The binder covers a patch of ORFG14, a gene transfer agent NlpC/P60 family peptidase from Pseudomonadota, where a helix bearing three arginines and two tryptophans lies beside strands and loops that offer methionine, isoleucine and valine. A partner therefore meets positive charge right next to nonpolar surface.

The target sequence is: MTDASPVVDAAAIVRAARGWIGTPYHHQASVRGVGTDCLGLVRGVWRELYGADAERPPPYSRDWAEGGGVETMLEAAARHMRPVTDGERAAGDVVVFRIRPGAVAKHAAILSSPMAMIHAMEGATVCEVPLSRWWLRRMAGVFSFPRGDV

The starting minibinder, 71 residues long, is: LPDWSDEEVADFVEALSDEVEANPFPKDPAFVASIKELRELSEKGEMKEFLEHLADPKNPFHFQFNWFVND

Predicted starting complex, target first:
Amino acid sequence: MTDASPVVDAAAIVRAARGWIGTPYHHQASVRGVGTDCLGLVRGVWRELYGADAERPPPYSRDWAEGGGVETMLEAAARHMRPVTDGERAAGDVVVFRIRPGAVAKHAAILSSPMAMIHAMEGATVCEVPLSRWWLRRMAGVFSFPRGDV
Amino acid sequence: LPDWSDEEVADFVEALSDEVEANPFPKDPAFVASIKELRELSEKGEMKEFLEHLADPKNPFHFQFNWFVND
């Protein structure tokens, strides 16, 4: 059965992410065209698709940006998104990267295709680049956005 | 300095080049010159000099290099 709803599909996700291209990198920001970090890009696309942020529960807790050292990014992705295998990655999926062996996975991108991604790096702007071999070696997890057709 | 193989260094140079081509970096000749020098060092197999060049605080990619290696 073909999904008839276009509310949240691969094309909608990629279109939203491409709308962020050129947004300058700013740590902990998530404002299209003004500033974002890598997580801010994913949060911003989520907000555009679903109308609200994916909330982190403990507001009685500290600012989540003070967290560090633990696999916070992979755990949050697993809570809010569906994990998929590397070989089944597709346009619209989020990839989380571990840059060094043994370090925390701290970088994320949105796939525009199985071999291309949209991401933000410090010192640059949101851009679309190939998912080249250097990045492929560093994939720590792939996650699919919830579809809107339930 | 990272303990990258020759292959990983070559892969890094290509990833960095992709970023330069995709980003609206300023038309600063230092970025263009740095990519050219890094490719030349990689092609010559001068891996120690390659990594030392990237680690130099004056290299225009110093921040990206630190991000990639110190994560």
């Amino acid at each position: 059965m073909t999904d008839a709803s276009p509310v949240v599909d691969a094309a909608a996700i990629v279109r939203a992410a491409r709308g962020w291209i050129g947004t300058p990198y700013h740590h902990q920001a998530s404002v299209r065209g003004v500033g974002t970090d890598c997580l801010g890009l994913v949060r911003g696309v989520w907000r555009e698709l679903y109308g609200a942020d994916a909330e982190r529960p403990p507001p009685y807790s500290r600012d989540w940006a003070e967290g560090g050292g633990v696999e916070t990014m992979l755990e949050a992705a697993a809570r809010h998104m569906r994990p998929v295998t590397d070989g089944e990655r597709a346009a619209g999926d989020v990839v989380v990267f571990r840059i060094r062996p043994g370090a925390v996975a701290k970088h994320a991108a949105i796939l525009s295709s199985p071999m291309a991604m949209i991401h933000a790096m410090e010192g640059a702007t949101v851009c679309e680049v190939p998912l080249s071999r250097w990045w492929l070696r560093r994939m720590a997890g792939v996650f699919s956005f919830p579809r809107g057709d339930v | 300095l990272p303990d990258w193989s020759d292959e990983e260094v070559a892969d890094f140079v290509e990833a960095l080049s992709d970023e330069v081509e995709a980003n609206p970096f300023p038309k600063d000749p230092a970025f263009v010159a740095s990519i050219k020098e890094l490719r030349e060092l990689s092609e010559k197999g001068e891996m120690k000099e390659f990594l030392e060049h990237l680690a130099d605080p004056k290299n225009p990619f110093h921040f990206q290099f630190n991000w990639f290696v110190n994560d």

All structures and binding effects here come from computation, and none is an experimental observation. The binder's first helix runs past target R133, W134 and R137, while its fourth helix reaches target I99 and M121. Each mutant is built on the best design so far, the current lead, and compared with it. Every residue named with a number above 71 belongs to the target.

## N23T+W67Q

Were the binder to carry N23T+W67Q, how would it fare against the starting design? Likely on par, by prediction. T23 gives up hydrogen bonds to target T125 and contact with C127. Q67 loses the tryptophan's contacts with I99, H107 and W135, but keeps M121 and adds a hydrogen bond to the E122 backbone, which may compensate. The start remains the current lead.

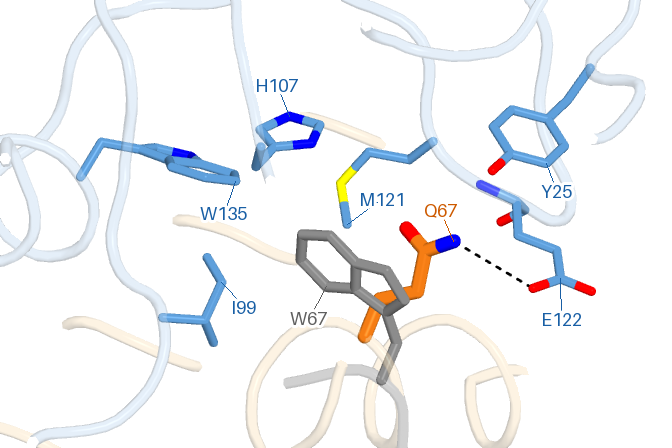
W67Q near target I99, H107, M121, E122 and W135, with the old side chain gray, the new one orange and target residues blue. Each close-up shows one of several predicted models, with close polar atoms joined by dashes; the text counts only contacts that most of the models share.

## F25L

Is F25L a neutral change as far as binding goes? Yes, it is predicted to be, and it is not kept. This loop phenylalanine only grazes target G123 and A124, so there seems little to lose when leucine makes no lasting contact. Binder N23 also loses its hydrogen bonds to T125, at no evident cost.

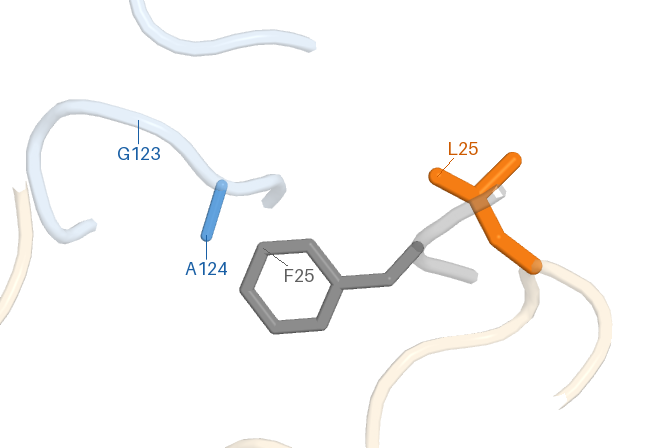
F25L beside target G123 and A124.

## E8W

Does E8W make this a better binder? No, modelled binding is about the same, so E8 stays. The first helix trades a salt bridge to target R138 for a ring that merely brushes W134 and R138, suggesting that this bridge is dispensable.

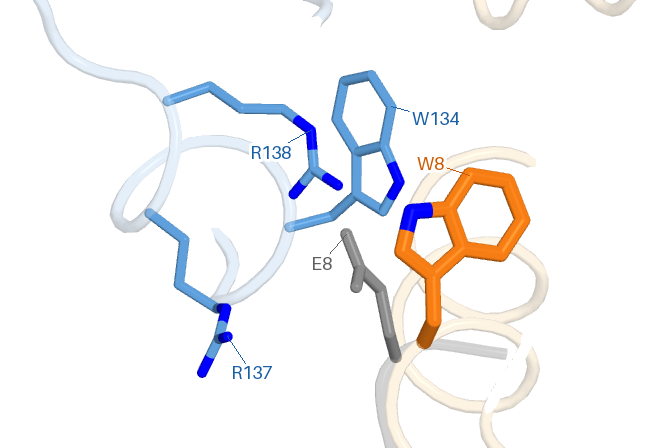
E8W with target W134, R137 and R138.

## E19L+D71N

Should E19L+D71N be avoided? No, it boosts predicted binding. In the first helix, L19 drops the glutamate's hydrogen bond to target H119 but still rests against M121, plausibly a better neighbor for leucine than for a charge. Terminal N71 keeps the contact with I99, and binder N23 gains one with A124. Either replacement could be responsible, and both enter the current lead.

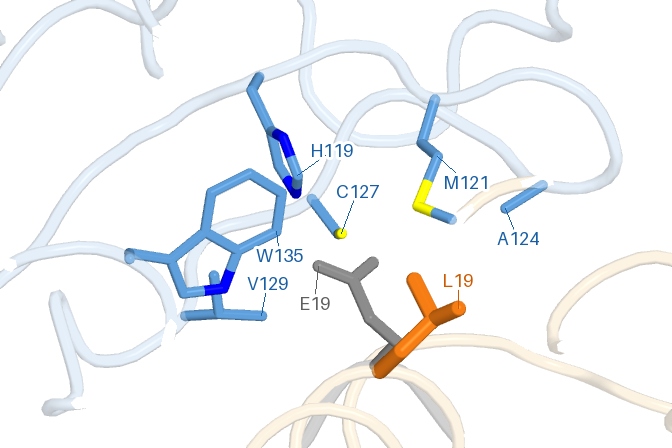
E19L among target H119, M121, C127 and V129.

## D11A+F68Q

What is D11A+F68Q likely to do to binding? Diminish it greatly, the prediction says. A11 still touches target R133 and W134 but cannot form the salt bridge to R137. In the fourth helix, Q68 retains W134 while losing M121 and W135, and binder L19 also leaves M121. Charge pairing and nonpolar contact go together, so their costs cannot be separated.

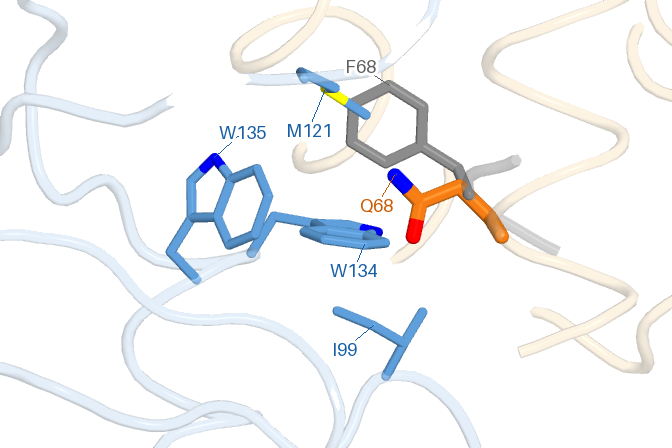
F68Q with target I99, M121, W134 and W135.

## L19S

Is the effect of L19S on affinity enhancing, neutral or detrimental? Detrimental, as computed. Leucine lies against target M121, whereas the small, polar serine scarcely reaches M121 or V129. This lone replacement suggests that nonpolar bulk is useful here, and L19 stays.

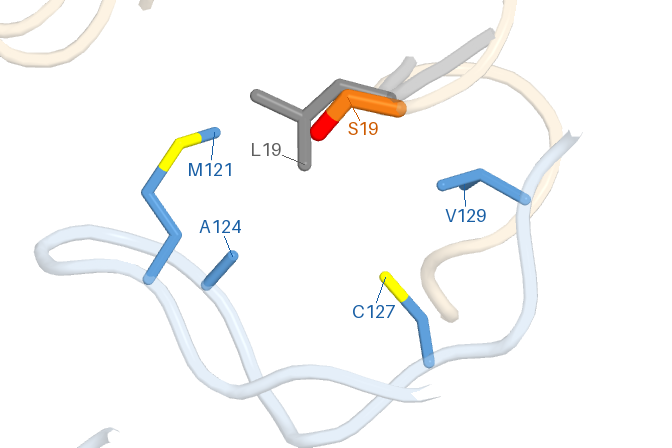
L19S near target M121, A124, C127 and V129.

## V20F+A30K

Were the binder to carry V20F+A30K, how would it compare with the current lead? It is expected to bind about as well. Neither position, in the first and second helices respectively, holds a contact with the target before or after, which fits the result. Neither replacement is kept.

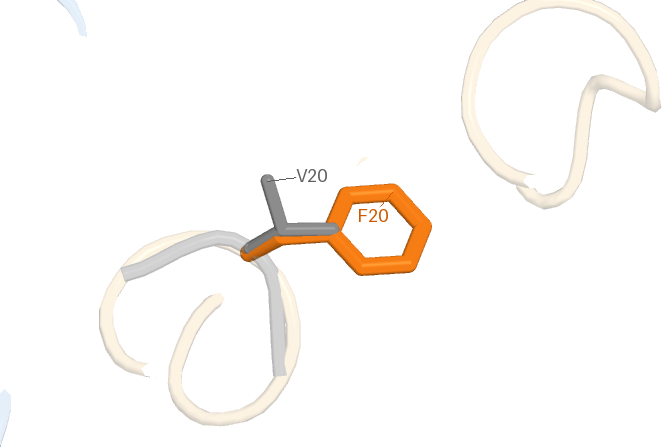
V20F, with no target residue near enough to draw.

## N23T+F50V

Is N23T+F50V neutral for binding? No, it is predicted to be beneficial, and both replacements join the current lead. In the loop, N23 touches target A124 and C127 and hydrogen-bonds to T125, while T23 only skims T125. Position 50, in the third helix, engages the target in neither form.

Elsewhere, binder E8 gains a salt bridge to R138, Q64 a hydrogen bond to the E122 backbone and F68 a contact with I99, although other contacts lapse, including L19 with M121. The binder may be settling differently, but neither replacement can be credited alone.

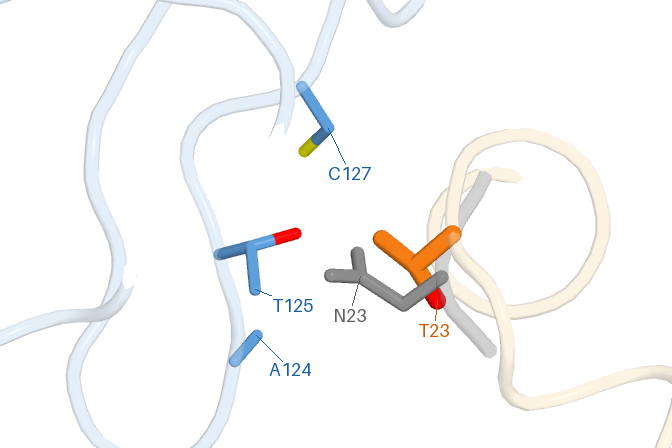
N23T beside target A124, T125 and C127.

## F12R+D18W

Does F12R+D18W improve the binder? No, it makes a far worse one in the prediction. R12 keeps the phenylalanine's contact with target W134 but brings positive charge close to R138. W18 covers V129 and P130, as the aspartate does, while binder W4 and A15 lose W134. Repulsion, added bulk or both may unseat the first helix.

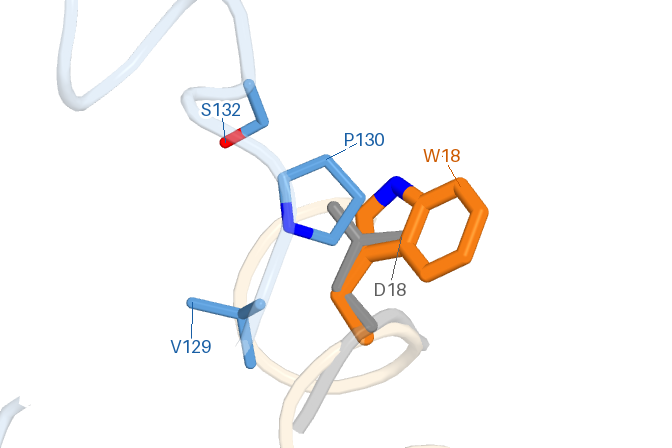
D18W with target V129, P130 and S132.

## D11Q+A22F

Should D11Q+A22F be avoided? Yes, computed binding drops. Q11 exchanges salt bridges to target R133 and R137 for a hydrogen bond to R137, and binder E8 takes over E7's bridge to that arginine. Position 22 shifts from C127 to V129 and P130. Weaker charge pairing is a plausible cause, though the larger ring may contribute.

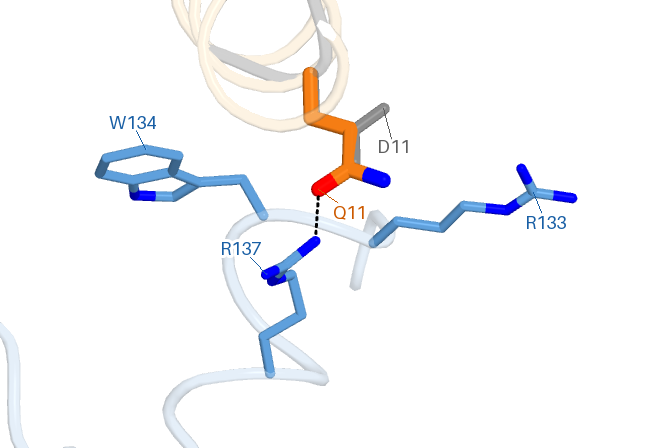
D11Q facing target R133, W134 and R137.

## A15E+N71Q

What should we expect A15E+N71Q to do to binding? The prediction is a steep decline. A15 sits against target W134, whereas E15 meets W135 and hydrogen-bonds to it and to S132. Q71 turns glancing contacts with I99 and K106 into closer ones. These gains do not explain the loss; perhaps stripping water from a carboxylate beside the tryptophans costs more than they repay.

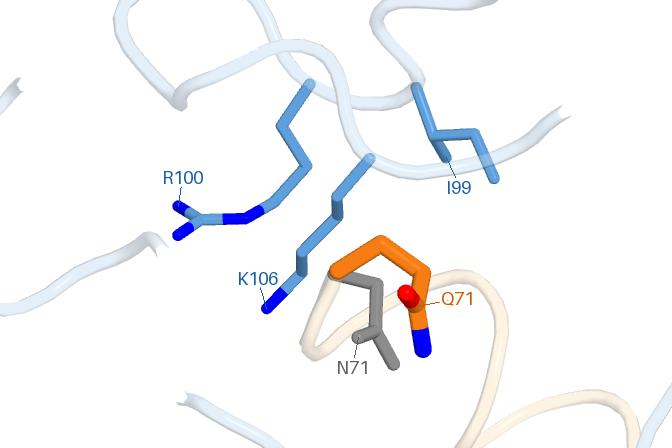
N71Q near target I99, R100 and K106.

## E7Q+W67N

How would you classify E7Q+W67N: enhancing, neutral or detrimental? Strongly detrimental to modelled affinity. Q7 loses the salt bridges to target R133 and R137, and binder D11 loses its own to R133. N67 hardly reaches E122, where tryptophan spans I99, H107, M121 and E122. Both helices lose contacts, and the earlier tolerance of N23T+W67Q cautions against blaming the missing ring alone.

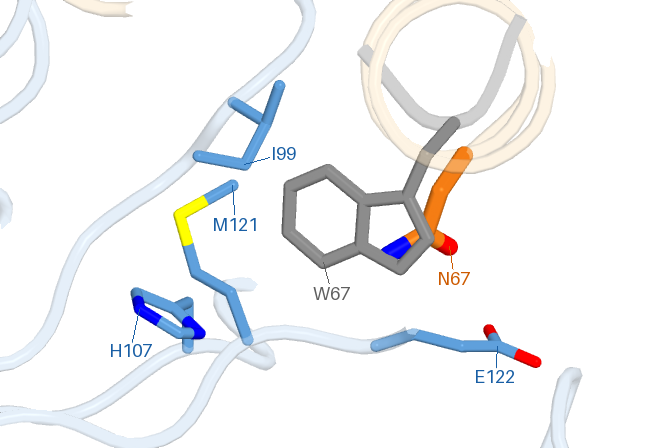
W67N with target I99, H107, M121 and E122.

## F68L+N71Q

How would a binder carrying F68L+N71Q fare relative to the current lead? Likely worse, by computation. L68 keeps target I99, M121 and W134 but loses W135, while binder A15 parts from W134 and W67 from I99. Q71 gains closer contact with I99 and a backbone hydrogen bond to R100. Looser packing may outweigh those gains, though either replacement could be at fault.

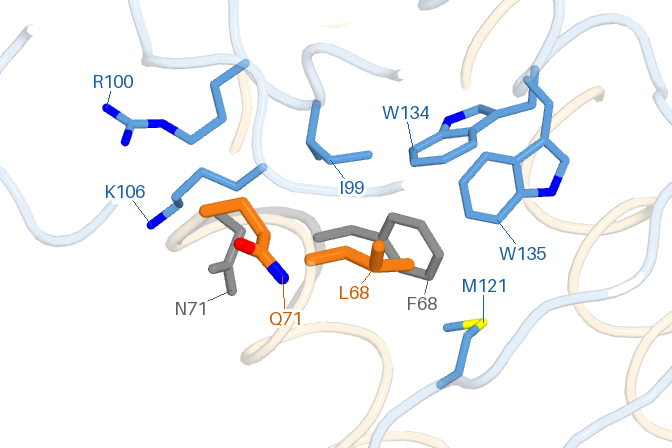
F68L+N71Q among target I99, R100, M121, W134 and W135.

## F68A

Is F68A a neutral change? Yes, predicted binding is about level. Alanine retains only target W134, giving up I99, M121 and W135. Binder Q64 now meets M121 and W67 meets W135, so neighbors may cover for the ring. The earlier losses involving position 68 thus cannot simply be put down to a need for phenylalanine. The current lead keeps F68.

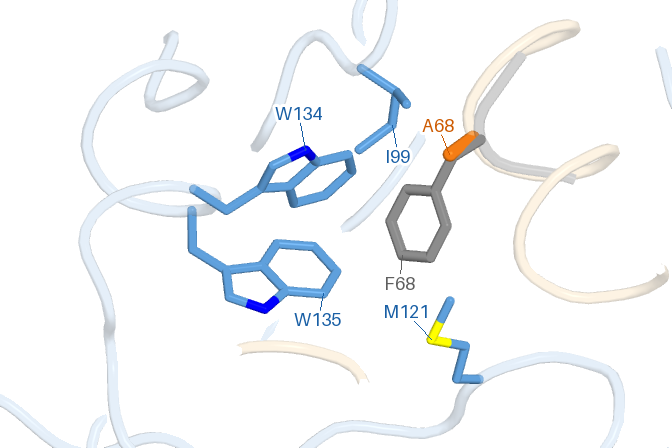
F68A with target I99, M121, W134 and W135.

## W4M+N71E

Does W4M+N71E give a better binder? No, a much worse one is predicted. Near the binder's N terminus, W4 leans on target W134, which methionine only brushes. At the other end, E71 makes a backbone hydrogen bond to R100 in place of the asparagine's faint contacts. Lost aromatic packing may matter, but the added charge is not ruled out.

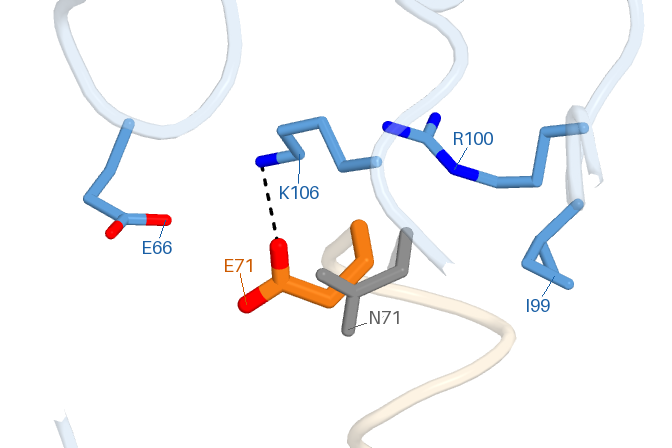
N71E near target I99, R100 and K106.

## N70W

Is N70W one to avoid? Yes, modelled binding falls. At the end of the fourth helix, both asparagine and tryptophan make only passing contact with target R100, so the contacts leave this loss unexplained.

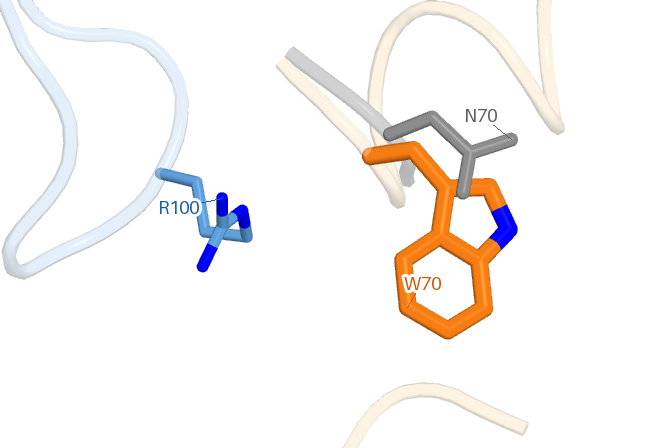
N70W beside target R100.

## P26K

What is P26K likely to do to binding? Enhance it, according to the prediction, and it joins the current lead. Neither proline nor lysine holds on to the target, but binder L19 regains M121 and F25 settles against A124. Removing proline's backbone constraint may let the loop fit more closely.

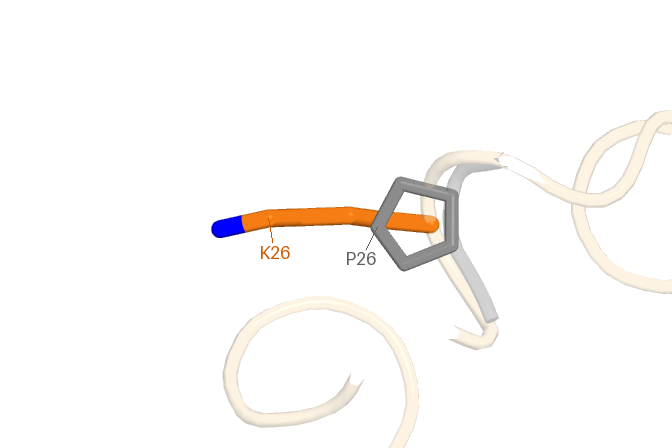
P26K, with no target residue close enough to show.

## E8Q+F12A

Is E8Q+F12A enhancing, neutral or detrimental? Neutral for predicted affinity, and it is not carried forward. Q8 loses the salt bridge to target R138, and both positions draw back from W134. Near the C terminus, some contacts lapse while binder Q64 gains M121 and W67 gains W135. Neither original side chain appears essential.

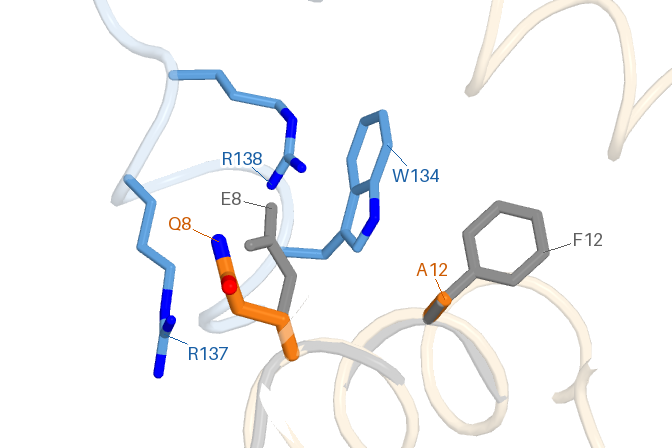
E8Q+F12A with target W134, R137 and R138.

## What the target wants

The best design is the mutant that adds P26K, carrying E19L+N23T+P26K+F50V+D71N in all. It is predicted to bind far better than the start, with a confidently modelled interface.

Its sequence is: LPDWSDEEVADFVEALSDLVEATPFKKDPAFVASIKELRELSEKGEMKEVLEHLADPKNPFHFQFNWFVNN

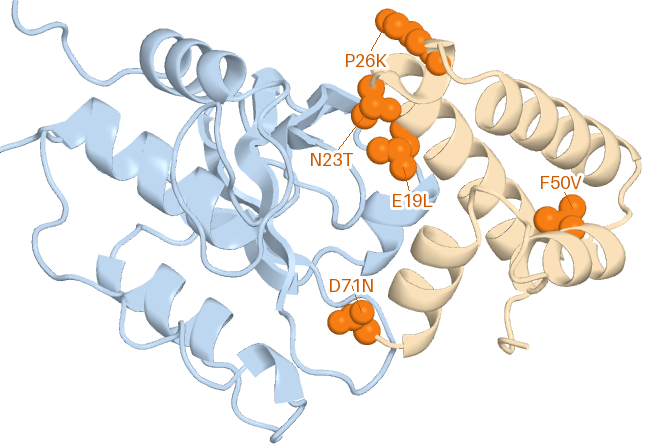
The whole final complex, with the target pale blue, the binder pale orange and side chains that differ from the start as orange spheres.

The predictions favor acidic side chains at binder positions 7 and 11, facing target R133 and R137, with tryptophan at 4 and a small alanine at 15 against W134. These preferences are inferred from paired replacements. Single replacements give firmer support to nonpolar leucine over serine at 19, beside target M121, and to lysine over proline at 26, apparently acting indirectly. T23 and V50 are favored as a pair.

In the fourth helix, W67 and F68 cover the surface around target I99 and M121, and N71 beyond them hydrogen-bonds to K106. Each ring can be given up in some setting, seemingly when other contacts compensate. There is also latitude at binder positions 8 and 12.

The predictions discourage tryptophan at 70 and, with the caution owed to pairs, neutralizing 7 or 11, putting arginine at 12 near target R138, putting glutamate at 15, or adding large rings at 18 or 22. Overall they favor keeping the charge pairs and the adjoining nonpolar fit together, and an extra hydrogen bond is no assurance of a gain.